Reading a minibinder interface with the acetyltransferase WcaF

The target is the colanic acid biosynthesis acetyltransferase WcaF from Myxococcia, and the sequence used here may be one domain of it.

Target sequence: MKKVDLSKFDNSWYEVGSIIRRVLWYISNFIFFKTLIPYPYKLKVFILRFFGAKVGKNVVIKPDVNIKFPWFLEIGDNVWIGENAWIDNLTWVKIGNNVCISQGAYICTGNHNYKKESFDLIVKPVIIEDGVWIGAKSVVCPGIRMKNHSILTVCSILNTDAEEYTIYRGNPAQPIRKRIIED

Its site is mostly helical. One stretch of the target runs from Ile20 to Phe32 and another from Lys42 to Phe51, with loop residues such as Ser18, Pro40 and Lys57 alongside. The binder is a helical minibinder of 92 residues.

Starting binder sequence: SAIAELLSKFPPKDLLMLLGWVALMVLSALIARADDPDADEVPSEEEVEFAKRIVREYEKQLEKDAGDDNDEGDIEFDDWVDEIFREARRRQ

Folding the sequences together gives this model.
């Protein structure tokens, strides 16, 4: 019977950029993002752009937000990123306009092949379309697209694409009703 | 020289990024001091403009290499930084 052997793990194929950029981002993330100090949002956005992120207008980034690699990050206009959110973007995370990512939400792009002895790294992008609301302490799994104005409710785990204007709840999250905006 | 030999081991983009990053850290510290109502001193306009210039030179190199243009965001940031320090000077 075969068994897992983590000493055989090899991610040398996985390119993420120069060592200097990664080190400088690690320090900057620690000082300016993974902190309770409420730095001005415009400063945080400028720092993300310095590290290669594309970030639109009117973006709010609350304290204690962790961002893995800004050069794999796109954020549109009028986006709110709540306290303690974790954008674990080992590959692309693309966020549209008018998106709300609530406190403690986790956007995950990394996985492992559990069927391999070497436990190989798998990275899959996440795409968050316009008007989406990702609820507090919820999880968006690798490779997921949340379509326009979909909602993932508090503490839910989404492992399938979310359809437009549809509210998802649970673990695994299931559609529970349509989103209707009355104004 | 030993320093020149060490620097020659890094791609020019990485050295430029390090210099830009240092300038960004200085600018961020100046902004933080200006936003602190208990701060004794506010940086001069010349100090702020120098730090902004260094960061902009690094960003111009990134735009040249990537073909990306972010002029609107730069203008908005500069105006905001200037307002922060203008307000801080009024408190002095």
């Amino acid at each position: 019977m075969k068994k897992v052997d983590l000493s055989k793990f090899d991610n040398s194929w996985y390119e993420v950029g120069s060592i200097i950029r990664r080190v400088l981002w690690y320090i900057s993330n620690f000082i300016f993002f993974k902190t309770l100090i409420p730095y001005p949002y415009k400063l945080k956005v400028f720092i993300l752009r310095f590290f290669g992120a594309k970030v639109g207008k009117n973006v709010v980034i609350k304290p204690d937000v962790n961002i893995k690699f800004p050069w794999f990050l796109e954020i549109g206009d009028n986006v709110w990123i709540g306290e303690n959110a974790w954008i674990d973007n080992l590959t692309w995370v693309k966020i549209g306009n008018n998106v709300c990512i609530s406190q403690g939400a986790y956007i995950c792009t990394g996985n492992h092949n559990y069927k391999k002895e070497s436990f190989d790294l798998i990275v899959k992008p996440v795409i968050i379309e316009d008007g989406v609301w990702i609820g507090a302490k919820s999880v968006v799994c690798p490779g997921i697209r949340m379509k326009n104005h979909s909602i993932l409710t508090v503490c839910s785990i989404l492992n399938t694409d979310a359809e437009e204007y549809t509210i998802y709840r649970g673990n695994p999250a299931q559609p529970i009703r349509k989103r209707i905006i009355e104004d | 020289s030993a320093i020149a030999e060490l620097l020659s081991k890094f791609p020019p983009k990485d050295l430029l990024m390090l210099l830009g990053w240092v300038a960004l850290m200085v600018l961020s510290a100046l902004i933080a001091r200006a936003d602190d109502p208990d701060a004794d001193e506010v940086p001069s306009e010349e100090e702020v403009e120098f730090a902004k210039r260094i960061v902009r030179e690094y960003e111009k190199q990134l735009e040249k290499d990537a073909g990306d243009d972010n002029d609107e965001g730069d203008i908005e940031f500069d105006d905001w930084v200037d307002e922060i320090f203008r307000e801080a000077r009024r408190r002095q």

All structures here are predicted, and every binding outcome is computed from them rather than measured. Each round makes replacements in the template, meaning the best design so far, and is judged against it.

1. Problem: Are W21V and R56I together likely to strengthen binding? Solution: No, they are predicted to weaken it greatly. In the template, binder Trp21 on helix 2 lies against target Leu24, Ile27, Phe50 and Phe51 and hydrogen-bonds to target Ser28, while binder Arg56 on helix 3 meets target Phe46. The variant cannot be placed reliably on the target, so its contacts are unknown. Valine has neither the broad ring nor the hydrogen-bond donor of tryptophan, a plausible cause, although the two replacements are not tested separately.

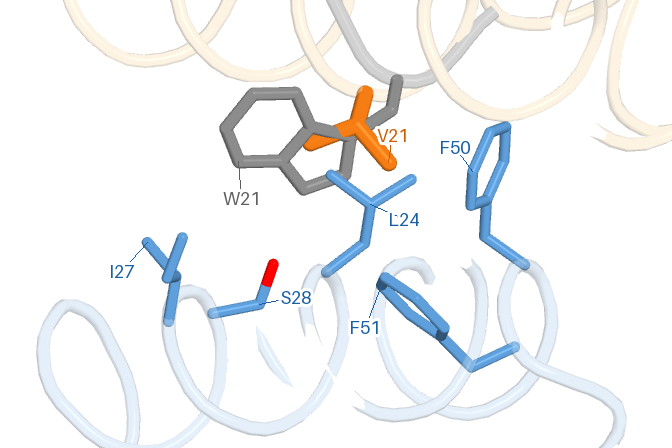
W21V is shown with the old side chain in gray, the new one in orange, and target Leu24, Ile27, Ser28, Phe50 and Phe51 in blue. Here and below, any dashes link polar atoms that lie close in one sampled model; the description keeps to bonds found in a majority of the models.

2. Problem: Does binding rise after D35Q? Solution: Yes, predicted binding rises, and D35Q enters the template. Binder Asp35 on helix 2 has no consistent partner, whereas glutamine just grazes target Pro40. A longer, uncharged side chain may sit more comfortably beside that nonpolar ring, but so light a contact hardly explains the gain.

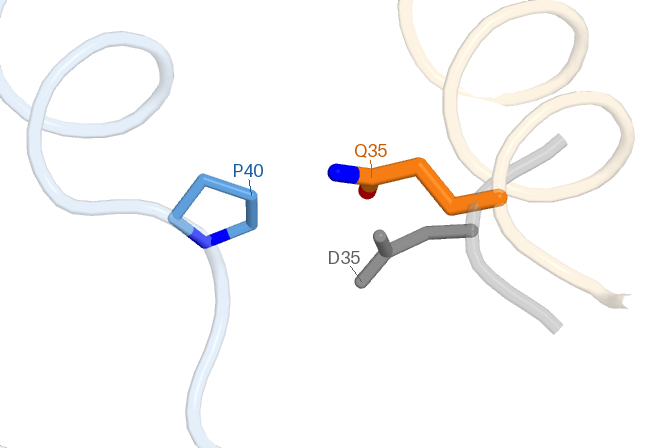
D35Q is shown beside target Pro40.

3. Problem: How does E59M alter the way the binder recognises the target? Solution: Modelled recognition worsens, so the template keeps Glu59. At this helix 3 position, glutamate and methionine both rest against target Phe46. Methionine finds no new partner, while binder Phe77 loses its contacts with target Lys42 and Leu43. The cost in this template may therefore arise away from the replacement itself.

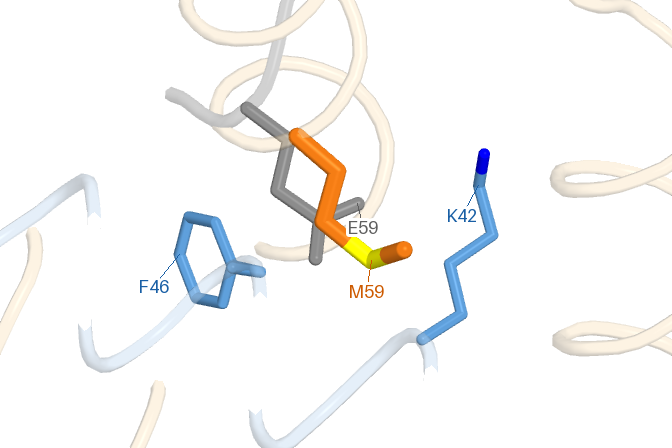
E59M is shown with target Lys42 and Phe46, the old binder overlaid on the new pose.

4. Problem: If the binder carried D14P and L62V, would its binding get stronger? Solution: No, it is expected to weaken instead, and neither is kept. Binder Asp14 on helix 2 hydrogen-bonds to target Ser18 and leans on target Ile20. Proline's side chain cannot form that bond and only brushes the isoleucine. On helix 3, shortening binder Leu62 removes a faint contact with target Phe50. Binder Met17 also takes over from Leu18 against target Leu24. The missing hydrogen bond is a reasonable suspect, but either replacement could contribute.

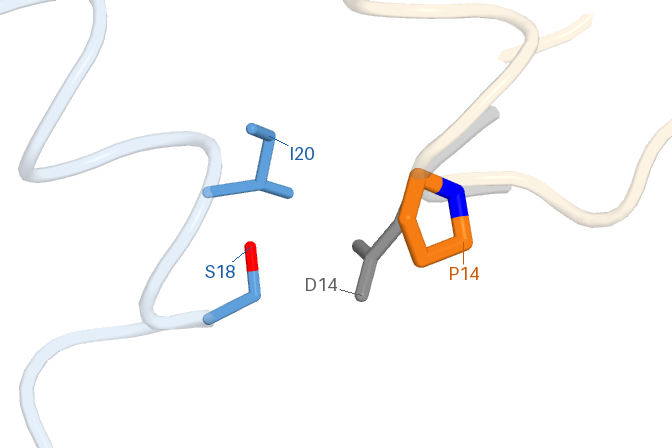
D14P is shown with target Ser18 and Ile20.

5. Problem: Do F10L and D78F affect how the binder binds the target? Solution: They seem to: predicted binding improves greatly, and both join the template. Neither binder Phe10, in a loop, nor Asp78, on helix 4, holds a steady contact beforehand. Now Leu10 reaches target Ile20, and Phe78 settles against target Phe46. Binder Met17 gains contact with target Phe50, binder Asn70 hydrogen-bonds to the backbone of target Ala53, and the backbone of binder Gly73 bonds to target Arg49. Covering more nonpolar surface probably helps, though the credit belongs to the pair.

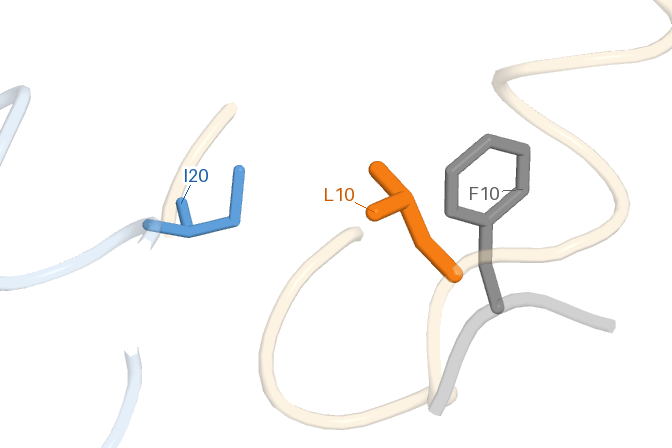
F10L is shown next to target Ile20.

6. Problem: What do Y58E and E76I do to complex formation? Solution: Complex formation is predicted to be disfavoured, and the template stands. Binder Tyr58 on helix 3 lies against target Phe50, a contact that glutamate gives up. On helix 4, binder Glu76 skims target Lys57, whereas isoleucine skims target Lys42. Binder Asp74 also stops packing against target Phe46. Trading an aromatic ring for a charge beside a phenylalanine looks costly, but its share is not isolated.

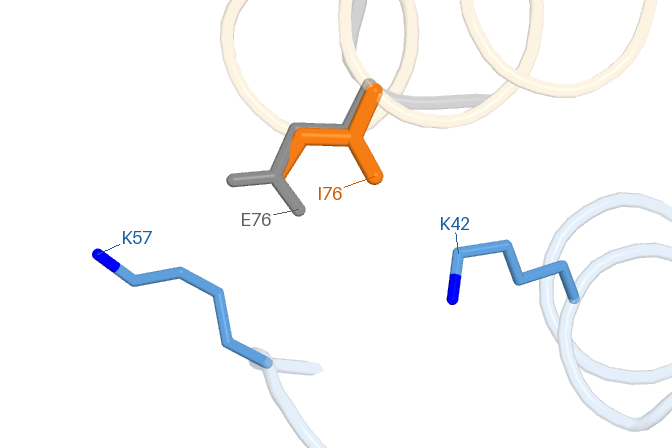
E76I is shown with target Lys42 and Lys57.

7. Problem: Are D14F and G73D likely to strengthen binding? Solution: No, the prediction is much weaker binding, so both are dropped. Binder Phe14 still meets target Ile20 but cannot hydrogen-bond to target Ser18. On helix 4, binder Asp73 rests against target Arg49 without the backbone hydrogen bond that glycine makes. Binder Leu10, Leu18 and Asn70 lose their respective contacts with target Ile20, Leu24 and Arg49. Both replacements look chemically matched to their neighbours, yet together they appear to disturb the existing fit.

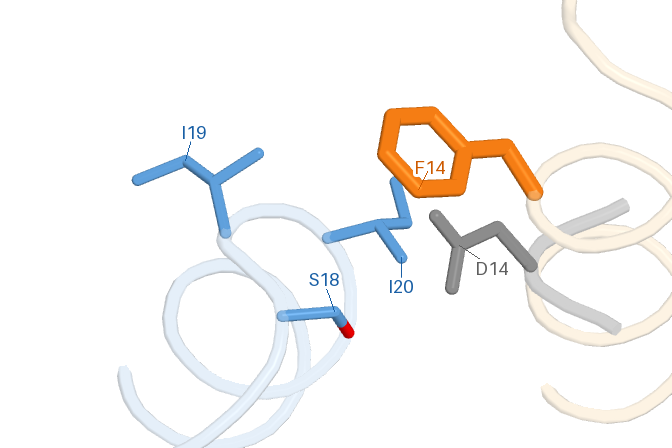
D14F is shown with target Ser18, Ile19 and Ile20.

8. Problem: Does binding rise after Q35W and F77W? Solution: No, computed binding falls sharply, and the template is unchanged. Binder Trp35 presses on target Pro40 more fully than glutamine does. On helix 4, binder Trp77 keeps phenylalanine's partners, target Lys42, Leu43 and Phe46. Elsewhere, binder Leu62 leaves target Phe50, and binder Asn70 lets go of target Arg49 and Ala53. The larger rings may crowd the interface, but their own contacts do not explain the drop.

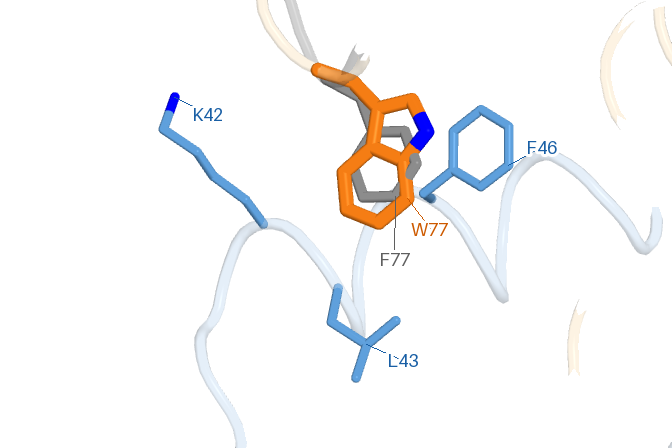
F77W is shown with target Lys42, Leu43 and Phe46.

9. Problem: How does W80D alter recognition of the target? Solution: Predicted recognition worsens greatly, so Trp80 stays. This binder tryptophan on helix 4 spans target Pro40, Lys42 and Leu43. Aspartate reaches only the lysine, with which it forms a salt bridge. Binder Asn70 loses its hydrogen bond to target Ala53, and binder Glu72 its salt bridge to target Lys57. A new charge pair apparently cannot repay the loss of broad nonpolar cover.

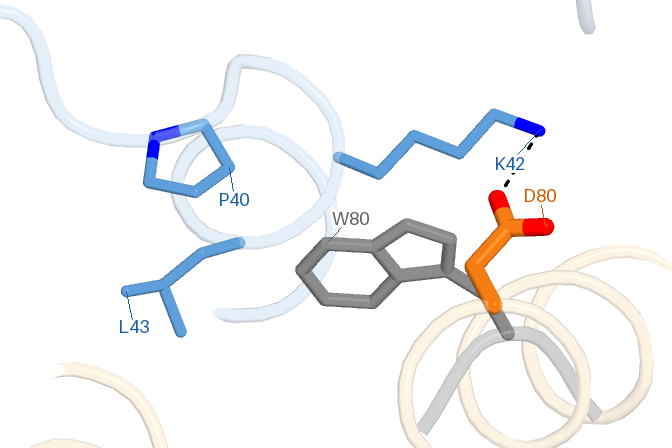
W80D is shown with target Pro40, Lys42 and Leu43.

10. Problem: If the binder carried F77L, would its binding get stronger? Solution: No, it is expected to become far weaker, and the template retains Phe77. Leucine keeps contact with target Phe46 but no longer reaches target Lys42 or Leu43. Binder Leu62 and Asn70 lose the same contacts as in round 8. Since leucine is also hydrophobic, the size and flat shape of the phenyl ring probably matter here.

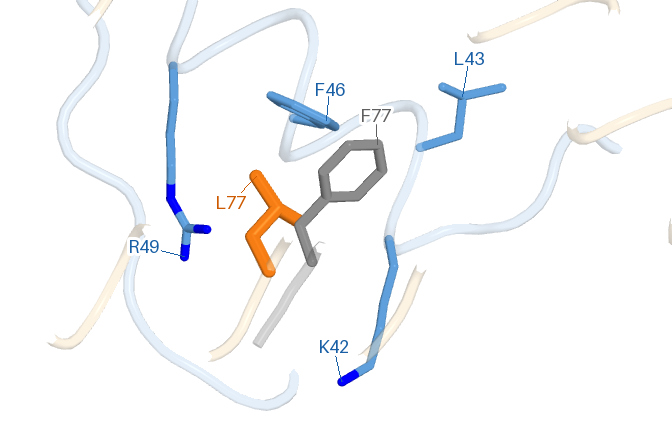
F77L is shown with target Lys42, Leu43, Phe46 and Arg49.

11. Problem: Does E59M affect how the present template binds the target? Solution: It seems to: modelled binding improves, and Met59 is carried forward. Where glutamate meets only target Phe46, methionine now extends across target Phe46, Arg49 and Phe50, although binder Asn70 loses hold of target Arg49 and Ala53. A flexible, nonpolar chain suits aromatic rings and the hydrocarbon stem of arginine. The same replacement finds no extra partners in round 3, so F10L and D78F, added since, presumably change how it sits.

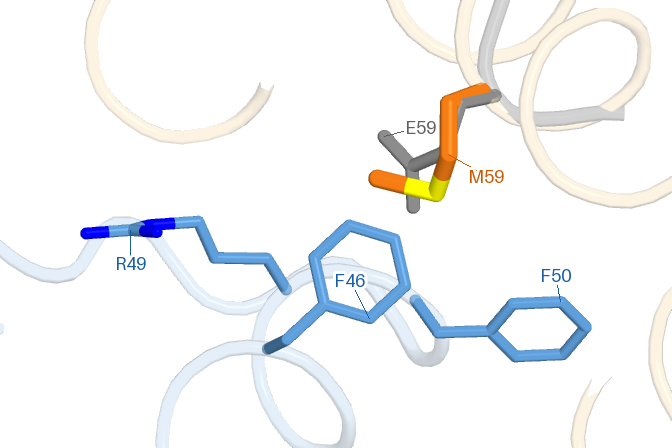
E59M is shown with target Phe46, Arg49 and Phe50.

12. Problem: What does M17W do to complex formation? Solution: Complex formation is predicted to be strongly disfavoured, and Met17 remains. This binder methionine on helix 2 fits against target Arg21, Phe50 and Phe51. Tryptophan exchanges target Arg21 for Leu24 and adds a hydrogen bond to the backbone of target Phe50, but the whole binder shifts. Binder Leu24 gains target Phe32 and Ile47, and binder Leu62 gains target Phe46. Meanwhile, binder Asp14 leaves target Ser18 and Ile20, and binder Leu18 leaves target Leu24. The bulky ring seems to displace more useful contacts than it creates.

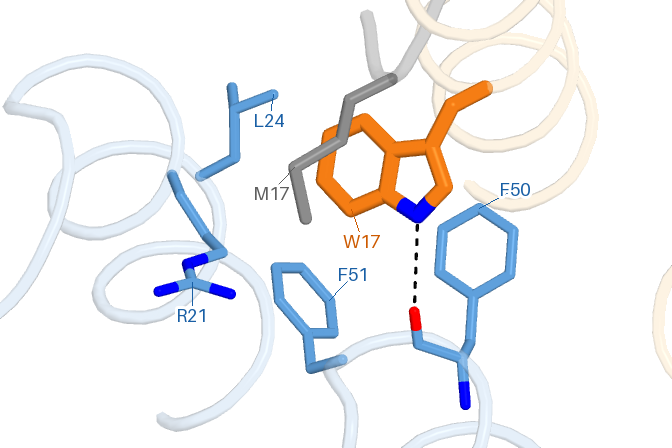
M17W is shown with target Arg21, Leu24, Phe50 and Phe51.

13. Problem: Is D14N likely to strengthen binding? Solution: No, it is predicted to weaken binding severely and is set aside. Asparagine is close to aspartate in size but carries no charge. The binder moves, and its residue 14 leaves target Ser18 and Ile20 for a glancing contact with target Phe50. Aspartate's carboxylate, a strong hydrogen-bond acceptor, may help position helix 2. That reading also fits the proline and phenylalanine variants, which lack the same bond.

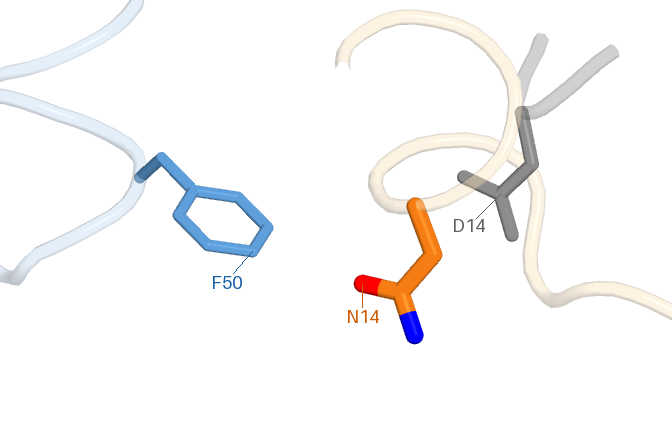
D14N is shown with target Phe50, the old binder overlaid on the new pose.

14. Problem: Does binding rise after M17I and M59I? Solution: No, predicted binding falls, so both methionines stay. Binder Ile17 keeps target Arg21 but loses Phe50 and Phe51, while binder Ile59 keeps target Phe46 and Phe50 but loses Arg49. Isoleucine is shorter and branches near the backbone, so it probably lacks methionine's reach. Which position matters more remains open.

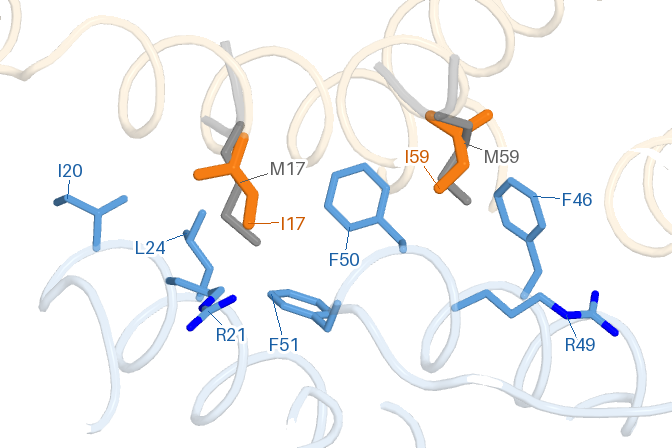
M17I and M59I are shown with target Ile20, Arg21, Leu24, Phe46, Arg49, Phe50 and Phe51.

15. Problem: How does E72D alter recognition of the target? Solution: Modelled recognition is about the same, and the template keeps Glu72. This binder residue on helix 4 forms a salt bridge with target Lys57, while the shorter aspartate finds no lasting partner. The bridge seems to add little, as is common when water competes for charged groups.

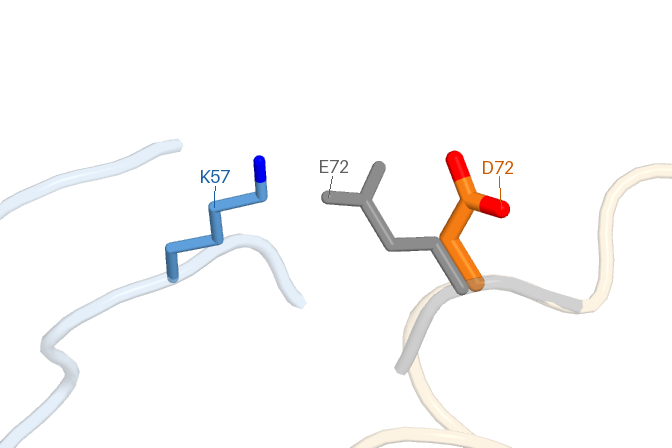
E72D is shown with target Lys57.

16. Problem: If the binder carried D74M, would its binding get stronger? Solution: No, binding is expected to stay about level, and the replacement is not kept. Binder Asp74 on helix 4 lightly touches target Phe46 and Arg49, and methionine grazes only the phenylalanine. Binder Gly73 loses its backbone hydrogen bond to target Arg49, and binder Phe78 its contact with target Phe46. The contacts do not explain why these losses cost so little.

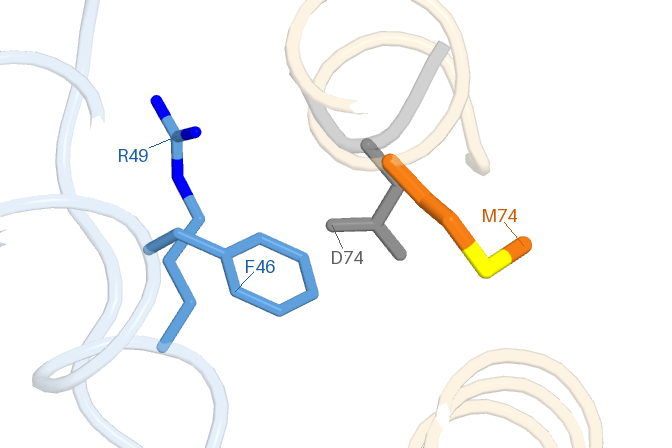
D74M is shown with target Phe46 and Arg49.

The best design overall is the template from round 11, carrying F10L, D35Q, E59M and D78F. Its predicted binding ranks far above that of the start, and its interface is modelled with confidence.

Final binder sequence: SAIAELLSKLPPKDLLMLLGWVALMVLSALIARAQDPDADEVPSEEEVEFAKRIVREYMKQLEKDAGDDNDEGDIEFFDWVDEIFREARRRQ

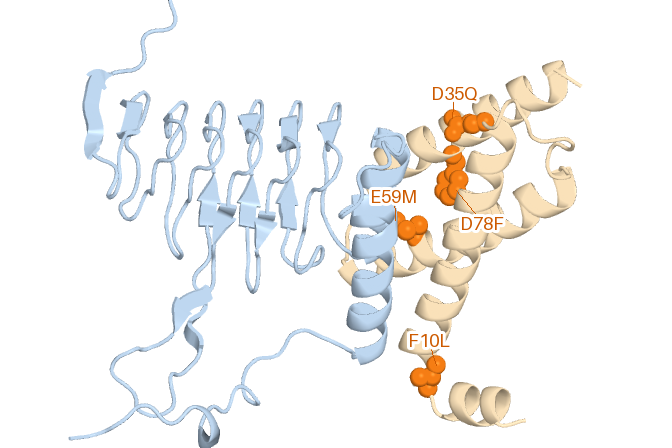
The whole final complex is shown with the target in pale blue, the binder in pale orange, and the side chains that differ from the start as orange spheres.

The predictions favour a binder that covers this target's nonpolar helical surface with side chains of matching size and shape. On binder helix 2, they favour flexible Met17 and, less certainly, broad Trp21 against target Phe50 and Phe51, with Asp14 hydrogen-bonded to target Ser18. On helix 4, they favour aromatic Phe77 and Trp80 over target Lys42 and Leu43. On helix 3, Tyr58 and Met59 lie against target Phe50, but the methionine helps only in the template carrying Leu10 and Phe78, a pair that adds nonpolar cover at target Ile20 and Phe46. Neutral glutamine is preferred to aspartate at binder position 35.

The predictions discourage replacing interface rings with acidic side chains, giving up Asp14 even for asparagine, making Phe77 smaller and making Met17 bulkier. Paired replacements also caution against a larger ring at binder position 77 and shorter, branched side chains at 17 and 59. Binder positions 72 and 74 tolerate the replacements tried, so close nonpolar fit and the Asp14 hydrogen bond appear to deserve attention first.